Scientist: The target is a bacterial HNH endonuclease: MNTENKTFNIVEAAKAQKQYCDENPSPHFAPTSGRCWSCSRNIYEAVNHKGSEWNGVKYPDYVTGISVEKAGRELVTGCPHCNRSYCD

The starting antibody Fv, with each chain numbered sequentially, is: VH: QVQLQQSGPRLVRPSQTLSLTCAISGDSISGDDSPLSWIRQSPSRGLEWLGRTIPYLSPRNKYAVSVESRITVNPDTSRNQFTLQLNSVTPEDTALYYCARQDADIETNELTFYWGQGTLVTVSS VL: QSALTQPASVSGSPGQSITISCTGTSSDVGDPVNVHWYQQHPDKAPKVLLYEDSKRPSGVSSRFSGSKSGNTASLTISGLQAEDQADYHCQSVDSGGEQVFGGGTKLTVL

Modelled complex:
């Protein structure tokens, strides 16, 4: 039950989201393969971003992407990389 | 093995509609992760993306702004093909037209790109 | 119109390495936007060489490599061979979701 652990695996996350939508009568809004229709990056891929400095404030490195755990637990409605919505 | 076969006329008069068909063998076009595109190439503009369709997406089509008012791309899942219609053509629409398909392999996350053989369309009186 | 800038021509001798640049903006080449590279021989359809900046499809030689820094993507061809003489195109997706191509680079192998 450590919800802070994140597993990034494109194949497993895509299967997890399909299973989530099968078990919860929700539309499957996200692309079946995880490939974003807008930016073409896979939404389940971990993408590392270097930190920056803005108005004298330093921001740390961070990761975008949808973990296997998140894909199995909730409905995915947008791209974590480019913020495209899939549910409008 | 997926193959894309193009057909359509090679000569179109100005003001008429250019219509091309891309037939696909070796796999279905009914998935939501295989964009089906039209791309053209001319000496003056190089490669130019015209638009694409993803048959199950809503809205299913996306078009280049430069041709948006004149273009229609229609999938036909029952015939496993998709078409380009470009209205009100001018000599500037003379180009080599390609259809293309991009597949994502769910098991490997690899992309595979397929192109038709190309159709040279001349717009002339 | 080409939204992405490539050199019009590049040349090299057999065995050498050459690099072709593709420059755009933070919204069409910069991360997280993917850049693809195509090789096109005369009278042939383009063939993908690299996708997602640097990934090689099955069957593409490891002599082709890609990188991206800021708003510039680069295709590097090492161990240049006569058959590498072709046109090379980069392609990305702009903020409006349209695919955009570079103007193309003609590589001559001397």
């Amino acid at each position: 039950m450590n919800t802070e652990n994140k597993t990034f695996n494109i194949v497993e996350a895509a299967k997890a989201q399909k299973q989530y939508c099968d078990e919860n009568p929700s539309p499957h809004f996200a692309p079946t393969s995880g490939r974003c229709w807008s930016c073409s990056r896979n939404i389940y891929e971990a993408v590392n971003h270097k930190g920056s400095e803005w108005n004298g404030v330093k921001y740390p490195d961070y990761v975008t992407g949808i973990s296997v755990e998140k894909a199995g637990r909730e409905l995915v409605t947008g791209c974590p990389h480019c913020n495209r919505s899939y549910c409008d | 093995q997926v193959q894309l076969q193009q057909s359509g006329p090679r000569l179109v008069r100005p003001s008429q509609t250019l219509s091309l068909t891309c037939a696909i063998s070796g796999d279905s076009i009914s998935g939501d992760d295989s964009p089906l595109s039209w791309i053209r190439q001319s000496p003056s503009r190089g490669l130019e993306w015209l638009g694409r369709t993803i048959p199950y997406l809503s809205p299913r089509n996306k078009y280049a702004v430069s041709v948006e008012s004149r273009i229609t791309v229609n999938p036909d899942t029952s015939r496993n093909q998709f078409t380009l219609q470009l209205n009100s053509v001018t000599p500037e629409d003379t180009a080599l037209y390609y259809c293309a398909r991009q597949d994502a392999d769910i098991e490997t996350n690899e992309l595979t790109f397929y192109w038709g053989q190309g159709t040279l369309v001349t717009v002339s009186s | 119109q080409s939204a992405l800038t490539q050199p019009a021509s590049v040349s090299g001798s057999p065995g050498q390495s050459i690099t072709i640049s593709c420059t755009g903006t933070s919204s069409d080449v910069g991360d997280p936007v993917n850049v693809h590279w195509y090789q096109q021989h005369p009278d042939k359809a383009p063939k993908v060489l690299l996708y997602e900046d640097s990934k090689r499809p099955s069957g593409v030689s490891s002599r082709f490599s890609g990188s991206k820094s800021g708003n510039t993507a680069s295709l590097t061809i090492s161990g240049l061979q006569a058959e590498d003489q072709a046109d090379y195109h980069c392609q990305s997706v702009d903020s409006g979701g349209e695919q955009v191509f570079g103007g193309g680079t003609k590589l001559t192998v001397l």

Colleague: All the structures and outcomes we discuss are computed predictions, and none is an experimental measurement.

Scientist: What happens with H:Asp33→Ile in the heavy chain and L:Lys55→Gly in the light chain?

Colleague: H:Asp33 rests against Ser33, and L:Lys55 sits near the similarly charged Arg35; residues without a prefix are the target's. Predicted affinity decreases, so the starting design remains the current lead. The variant has no reliable placement, so contacts cannot explain why.

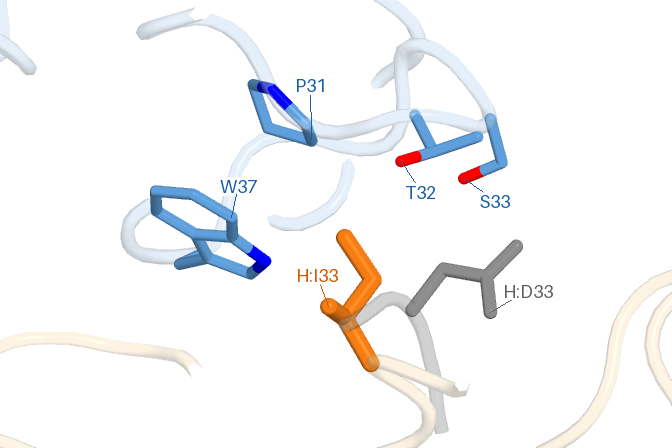
H:Asp33→Ile overlaid on the earlier pose near Thr32, Ser33 and Trp37, with the old side chain gray, the new one orange and target residues blue. Each close-up shows one of several predicted models, with close polar atoms joined by dashes; the text counts only contacts that most of the models share.

Scientist: What about L:Asn34→Ala with L:Gly97→Asp?

Colleague: L:Asn34 hydrogen-bonds to Arg41, while L:Gly97 has no stable contact. Predicted affinity increases greatly, and this becomes the current lead. L:Ala34 lies against Arg41 and forms a backbone-to-backbone hydrogen bond with Cys39. L:Asp97 hydrogen-bonds to Ser38 and makes a salt bridge with Arg84. A closer backbone approach and the new charge pair may both help.

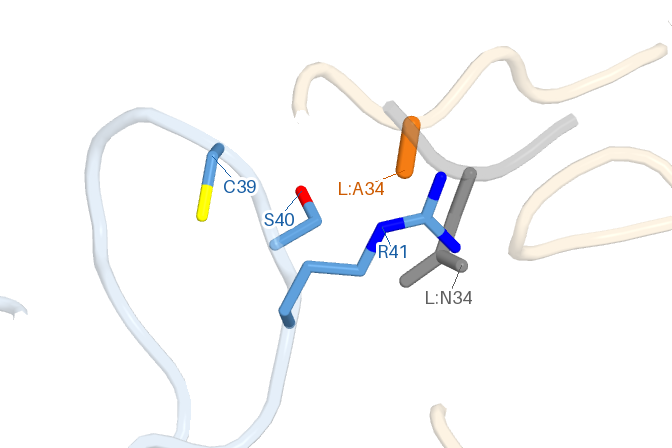
L:Asn34→Ala beside Cys39, Ser40 and Arg41.

Scientist: And H:Asn109→Leu with H:Leu111→Arg?

Colleague: H:Asn109 hydrogen-bonds to Arg35, Asn42 and Glu45, and H:Leu111 leans on Arg35. This is a poorer predicted binder than the current lead. H:Leu109 touches Ile10, Val11 and Ser33 but makes none of those bonds. H:Arg111 bonds to the Ser40 backbone, yet brings positive charge beside Arg35. The antibody shifts and L:Glu52 loses its salt bridge to Arg35, so disruption around that arginine is a likely cause.

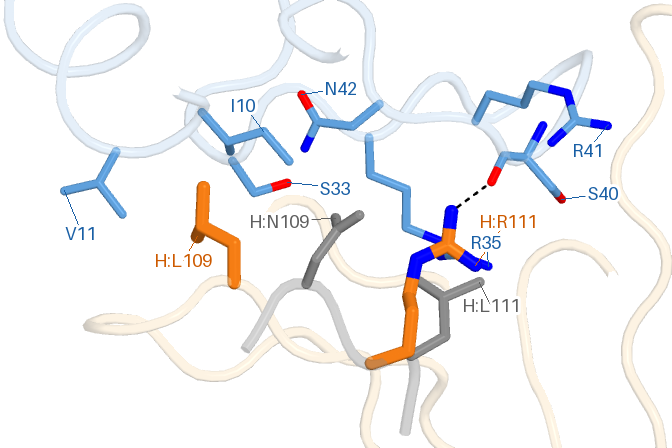
H:Asn109→Leu and H:Leu111→Arg near Ile10, Arg35, Ser40 and Asn42.

Scientist: How do H:Asp33→Met, H:Ile54→Val, L:Glu52→Asp and L:Asp97→Tyr fare together?

Colleague: In the current lead, H:Asp33 hydrogen-bonds to Thr32 and Trp37, H:Ile54 touches Trp37, L:Glu52 pairs with Arg35 and Arg41, and L:Asp97 holds Ser38 and Arg84. The modelled interaction gets weaker. H:Met33 and H:Val54 still meet Trp37, and L:Tyr97 rests on Ser38 and Cys82. That packing probably cannot repay the lost hydrogen bonds and the salt bridges to Arg41 and Arg84.

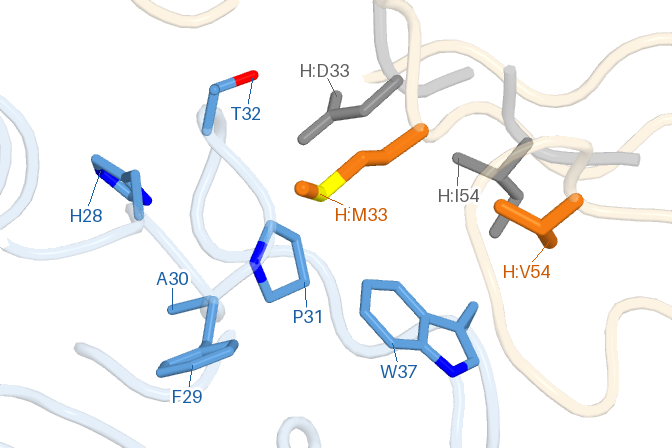
H:Asp33→Met and H:Ile54→Val near Ala30, Pro31, Thr32 and Trp37.

Scientist: What do L:Ala34→Gly and L:Asp97→Gly do?

Colleague: L:Ala34 contacts Cys39 and Arg41, and L:Asp97 contacts Ser38 and Arg84. Predicted affinity is lower. The glycines only graze the target, and the Cys39 bond and Arg84 salt bridge disappear. Added loop flexibility may compound those losses.

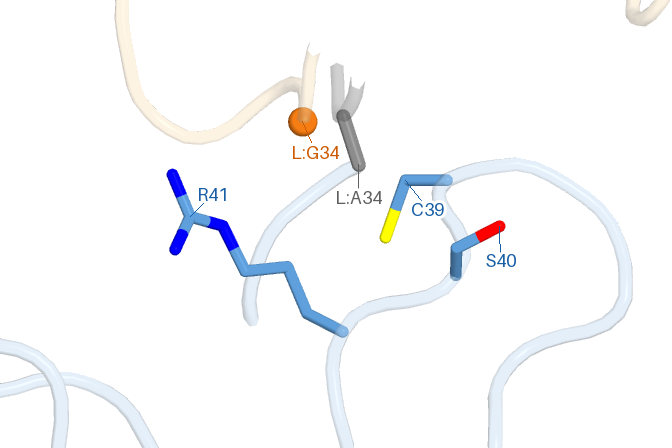
L:Ala34→Gly beside Cys39, Ser40 and Arg41.

Scientist: What about H:Ile106→Leu with L:Pro32→Asn?

Colleague: H:Ile106 touches Val11 and Ser33. L:Pro32 lies against His81 and Cys82, and its backbone bonds to Arg41. The pair is predicted to be advantageous and joins the current lead. H:Leu106 also reaches Ile10 and Ala14, while L:Asn32 hydrogen-bonds to His49. Leucine branches farther from the backbone, which may suit this hydrophobic helix face, though either mutation could supply the gain.

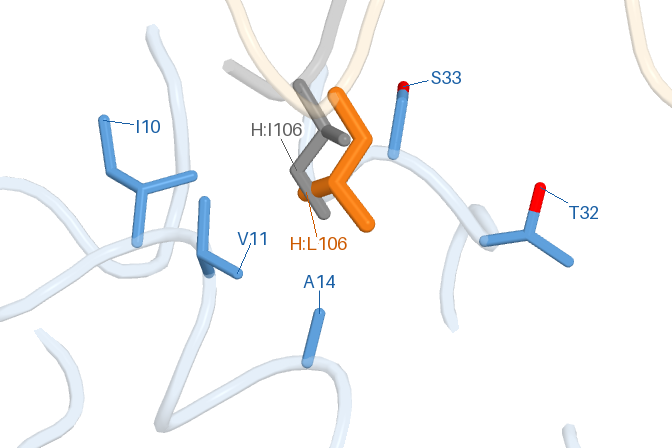
H:Ile106→Leu beside Ile10, Val11, Ala14 and Ser33.

Scientist: And H:Leu106→Ile, H:Glu107→Asp, H:Leu111→Ile and L:Asn32→Leu?

Colleague: H:Leu106 covers that helix, H:Glu107 brushes Val11, H:Leu111 touches Arg35, and L:Asn32 bonds to His49. Predicted affinity is essentially unchanged, so the current lead stays. The conservative heavy-chain mutations keep most of their packing, which may explain the tolerance. The Ala14 contact and the bonds to His49 and Cys39 go, however, and the contacts don't show why that costs so little.

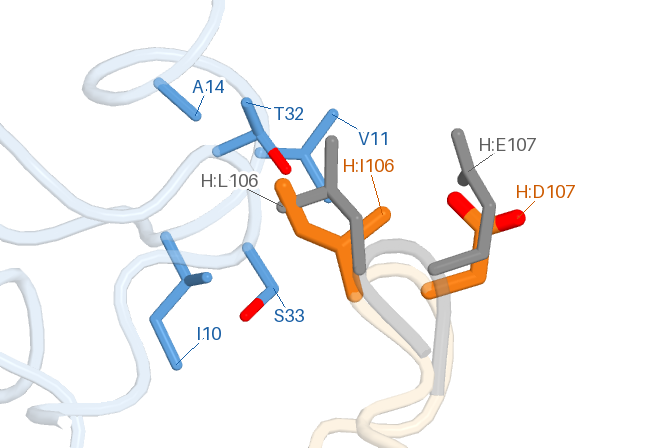
H:Leu106→Ile and H:Glu107→Asp near Ile10, Val11 and Ala14.

Scientist: What follows from H:Ala104→His, H:Leu106→Gln, H:Glu107→Met and H:Leu111→Glu?

Colleague: H:Ala104 and H:Leu111 both rest against Arg35, while H:Leu106 and, faintly, H:Glu107 meet the helix. The combination is predicted to be severely damaging. No dependable pose emerges, so I can only suggest that three nonpolar contact sites take poorly to polar or charged replacements.

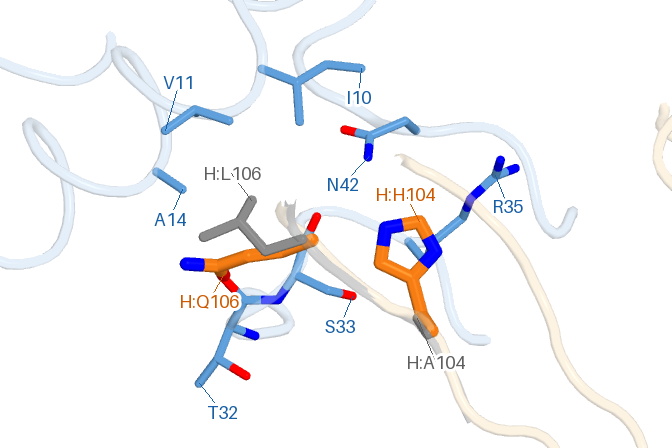
H:Leu106→Gln and H:Ala104→His overlaid on the earlier pose near Ile10, Val11, Ser33 and Arg35.

Scientist: How about H:Asp33→Ile, H:Pro35→Ile, L:Asp31→Gln and L:Lys55→Arg?

Colleague: H:Asp33 bonds to Thr32 and Trp37, H:Pro35 touches Trp37, the L:Asp31 backbone bonds to Arg41, and L:Lys55 sits near Arg35. The modelled interaction gets stronger, and all four enter the current lead. H:Ile33 and L:Gln31 make little or no contact, but neighbouring H:Asp32 takes over the Thr32 bonds. H:Ile35 stays against Trp37, and L:Arg55 gains a salt bridge with Glu45, a plausible contributor. H:Asp33→Ile also appears in the first variant, so the surrounding mutations seem to matter.

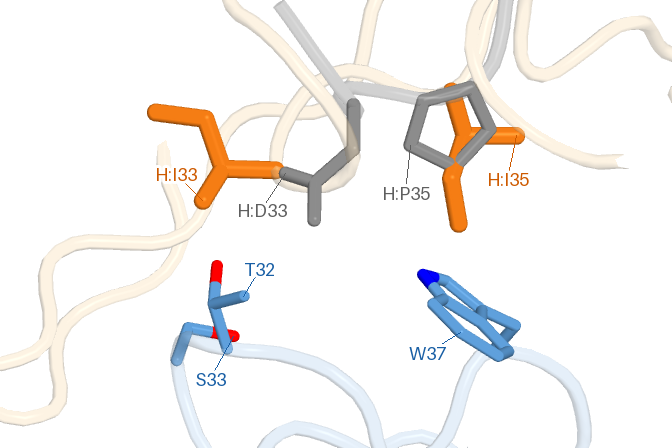
H:Asp33→Ile and H:Pro35→Ile near Thr32, Ser33 and Trp37, with the earlier binder overlaid on the variant's pose.

Scientist: What happens with L:Asn32→Ser and L:Val33→Ala?

Colleague: L:Asn32 now hydrogen-bonds to Arg41, His49 and the His81 backbone, and L:Val33 touches Cys39. The pair is predicted to be tolerated, with no real change, and the current lead stands. L:Ser32 keeps only the backbone bond to Arg41, and L:Ala33 skims Cys39 and Arg41. The lost side-chain contacts appear dispensable.

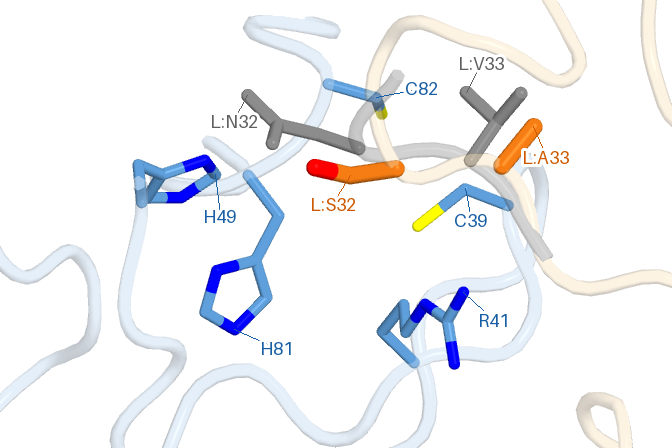
L:Asn32→Ser and L:Val33→Ala near Cys39, Arg41, His49 and His81.

Scientist: And L:Tyr51→Leu with L:Asp97→Asn?

Colleague: The framework residue L:Tyr51 only brushes Arg35, while L:Asp97 bonds to Ser38 and Arg84. Predicted affinity decreases sharply. L:Asn97 still touches Arg84 but loses the salt bridge and the Ser38 bond, and L:Leu51 makes no lasting contact. The bonds from L:Ala34 to Cys39 and L:His36 to Ser40 also vanish. The missing charge probably matters, though the tyrosine may also support nearby loops.

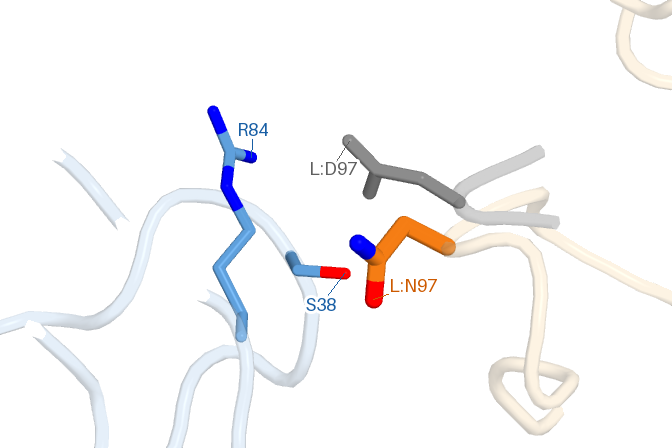
L:Asp97→Asn beside Ser38 and Arg84.

Scientist: What about H:Ser34→Ala, H:Leu57→Pro, L:Ala34→Asn and L:Asp94→Thr?

Colleague: H:Ser34 has no consistent contact, H:Leu57 touches Trp37, L:Ala34 meets Cys39 and Arg41, and the L:Asp94 backbone bonds to Arg84. This is a much poorer predicted binder, with no trustworthy pose to inspect. Proline might distort its loop, or asparagine might crowd Cys39, but neither effect is isolated.

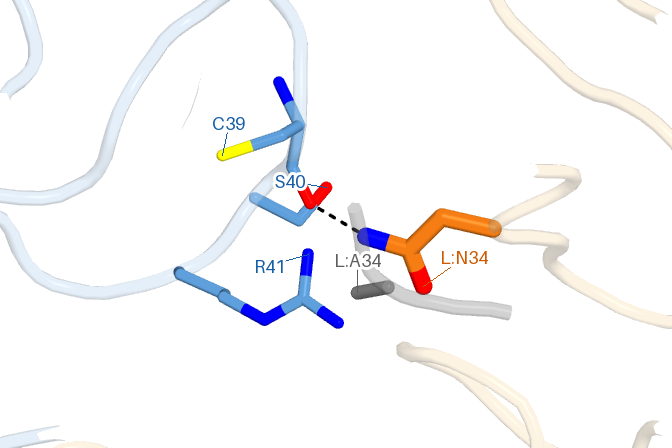
L:Ala34→Asn beside Cys39, Ser40 and Arg41.

Scientist: How do H:Asp32→Gly and L:Asn32→Pro fare?

Colleague: H:Asp32 hydrogen-bonds to Thr32 and Trp37, and L:Asn32 to Arg41, His49 and His81. Predicted affinity is much lower. H:Gly32 loses hold of the target, while L:Pro32 keeps the Arg41 bond and lies against His81 and Cys82. Since variants with serine or leucine at L:32 hold up, losing the aspartate is the likelier cause.

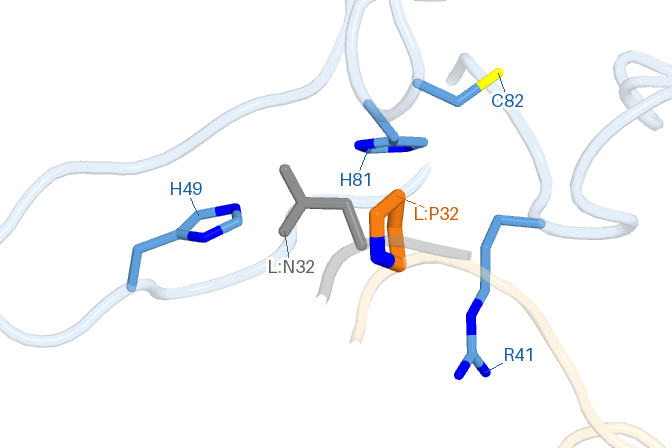
L:Asn32→Pro near Arg41, His49, His81 and Cys82.

Scientist: What do H:Ala104→Ser and H:Leu106→Asn do?

Colleague: H:Ala104 touches Arg35, and H:Leu106 spans Ile10, Val11, Ala14 and Ser33. The modelled interaction gets far weaker. H:Ser104 keeps its contact and adds a hydrogen bond to Ser33, but H:Asn106 touches only Ser33. Uncovering the hydrophobic helix face probably costs more than that bond returns.

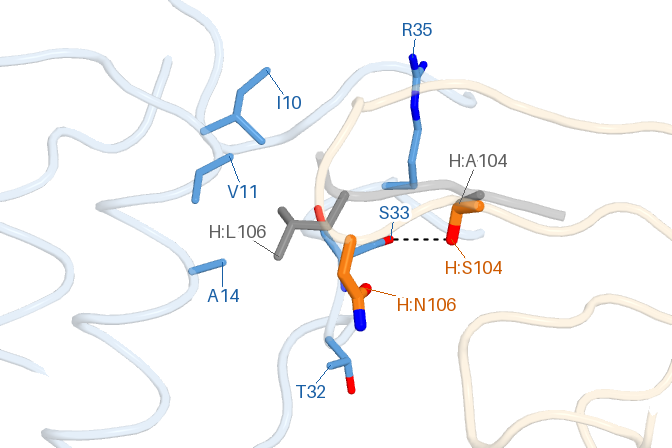
H:Leu106→Asn and H:Ala104→Ser near Ile10, Val11, Ala14, Ser33 and Arg35.

Scientist: And H:Leu57→Met with H:Asn109→Tyr?

Colleague: H:Leu57 rests on Trp37, and H:Asn109 bonds to Arg35, Asn42 and Glu45. Predicted affinity decreases greatly. H:Met57 still meets Trp37. H:Tyr109 keeps the backbone bond to Arg35 but loses the side-chain bonds, and it takes over the helix contacts of H:Leu106. The bulky ring seems both to break a polar network and to displace a useful neighbour.

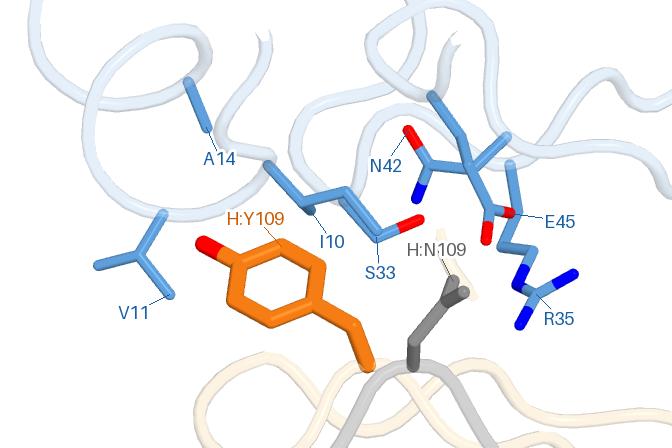
H:Asn109→Tyr near Ile10, Val11, Ala14, Arg35, Asn42 and Glu45.

Scientist: What about H:Ala104→His, H:Asn109→Asp, L:His36→Tyr and L:Glu52→Tyr?

Colleague: H:Ala104 touches Arg35, H:Asn109 makes that polar network, L:His36 bonds to Ser40, and L:Glu52 pairs with Arg35 and Arg41. Together the mutations are predicted to be highly damaging, and the variant cannot be placed with confidence. Crowding, lost salt bridges and repulsion between H:Asp109 and Glu45 are all possible reasons.

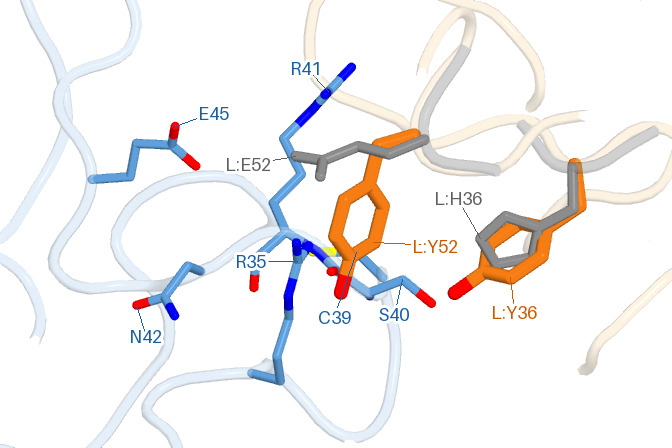
L:Glu52→Tyr and L:His36→Tyr overlaid on the earlier pose near Arg35, Ser40, Arg41 and Glu45.

Scientist: Which design comes out best overall?

Colleague: The current lead, carrying H:Asp33→Ile, H:Pro35→Ile, H:Ile106→Leu, L:Asp31→Gln, L:Pro32→Asn, L:Asn34→Ala, L:Lys55→Arg and L:Gly97→Asp. Its interface is confidently modelled, and its predicted affinity is far higher than the starting design's. Its sequence is: VH: QVQLQQSGPRLVRPSQTLSLTCAISGDSISGDISILSWIRQSPSRGLEWLGRTIPYLSPRNKYAVSVESRITVNPDTSRNQFTLQLNSVTPEDTALYYCARQDADLETNELTFYWGQGTLVTVSS VL: QSALTQPASVSGSPGQSITISCTGTSSDVGQNVAVHWYQQHPDKAPKVLLYEDSRRPSGVSSRFSGSKSGNTASLTISGLQAEDQADYHCQSVDSGDEQVFGGGTKLTVL

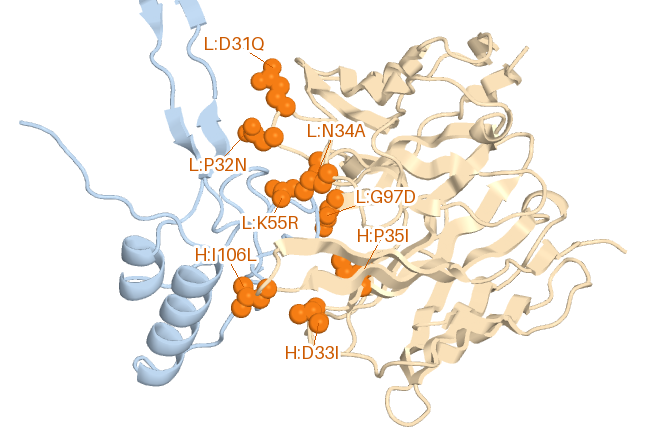
The whole final complex, with the target pale blue, the binder pale orange and side chains that differ from the start as orange spheres.

Scientist: So what does this target want from a binder?

Colleague: The mutations come in groups, so individual roles are inferences. The predictions favor acidic side chains facing the target's arginines: L:Asp97 at Arg84, and L:Glu52 at Arg35 and Arg41. They also favor short hydrogen-bonding residues, with H:Asp32 at Thr32 and H:Asn109 among Arg35, Asn42 and Glu45, plus a small L:Ala34 whose backbone can meet Cys39.

Nonpolar side chains are preferred in three places: leucine or isoleucine at H:106 against the helix, H:Ile35, H:Ile54 and H:Leu57 around Trp37, and H:Ala104 and H:Leu111 along Arg35. L:Arg55 may help by reaching Glu45, while L:32 and L:33 allow some variation.

The predictions argue against removing the key acidic groups, making H:106 polar, replacing H:Asn109 with a larger hydrophobic residue, or crowding Arg35 from H:104 or H:111 with bulk or charge.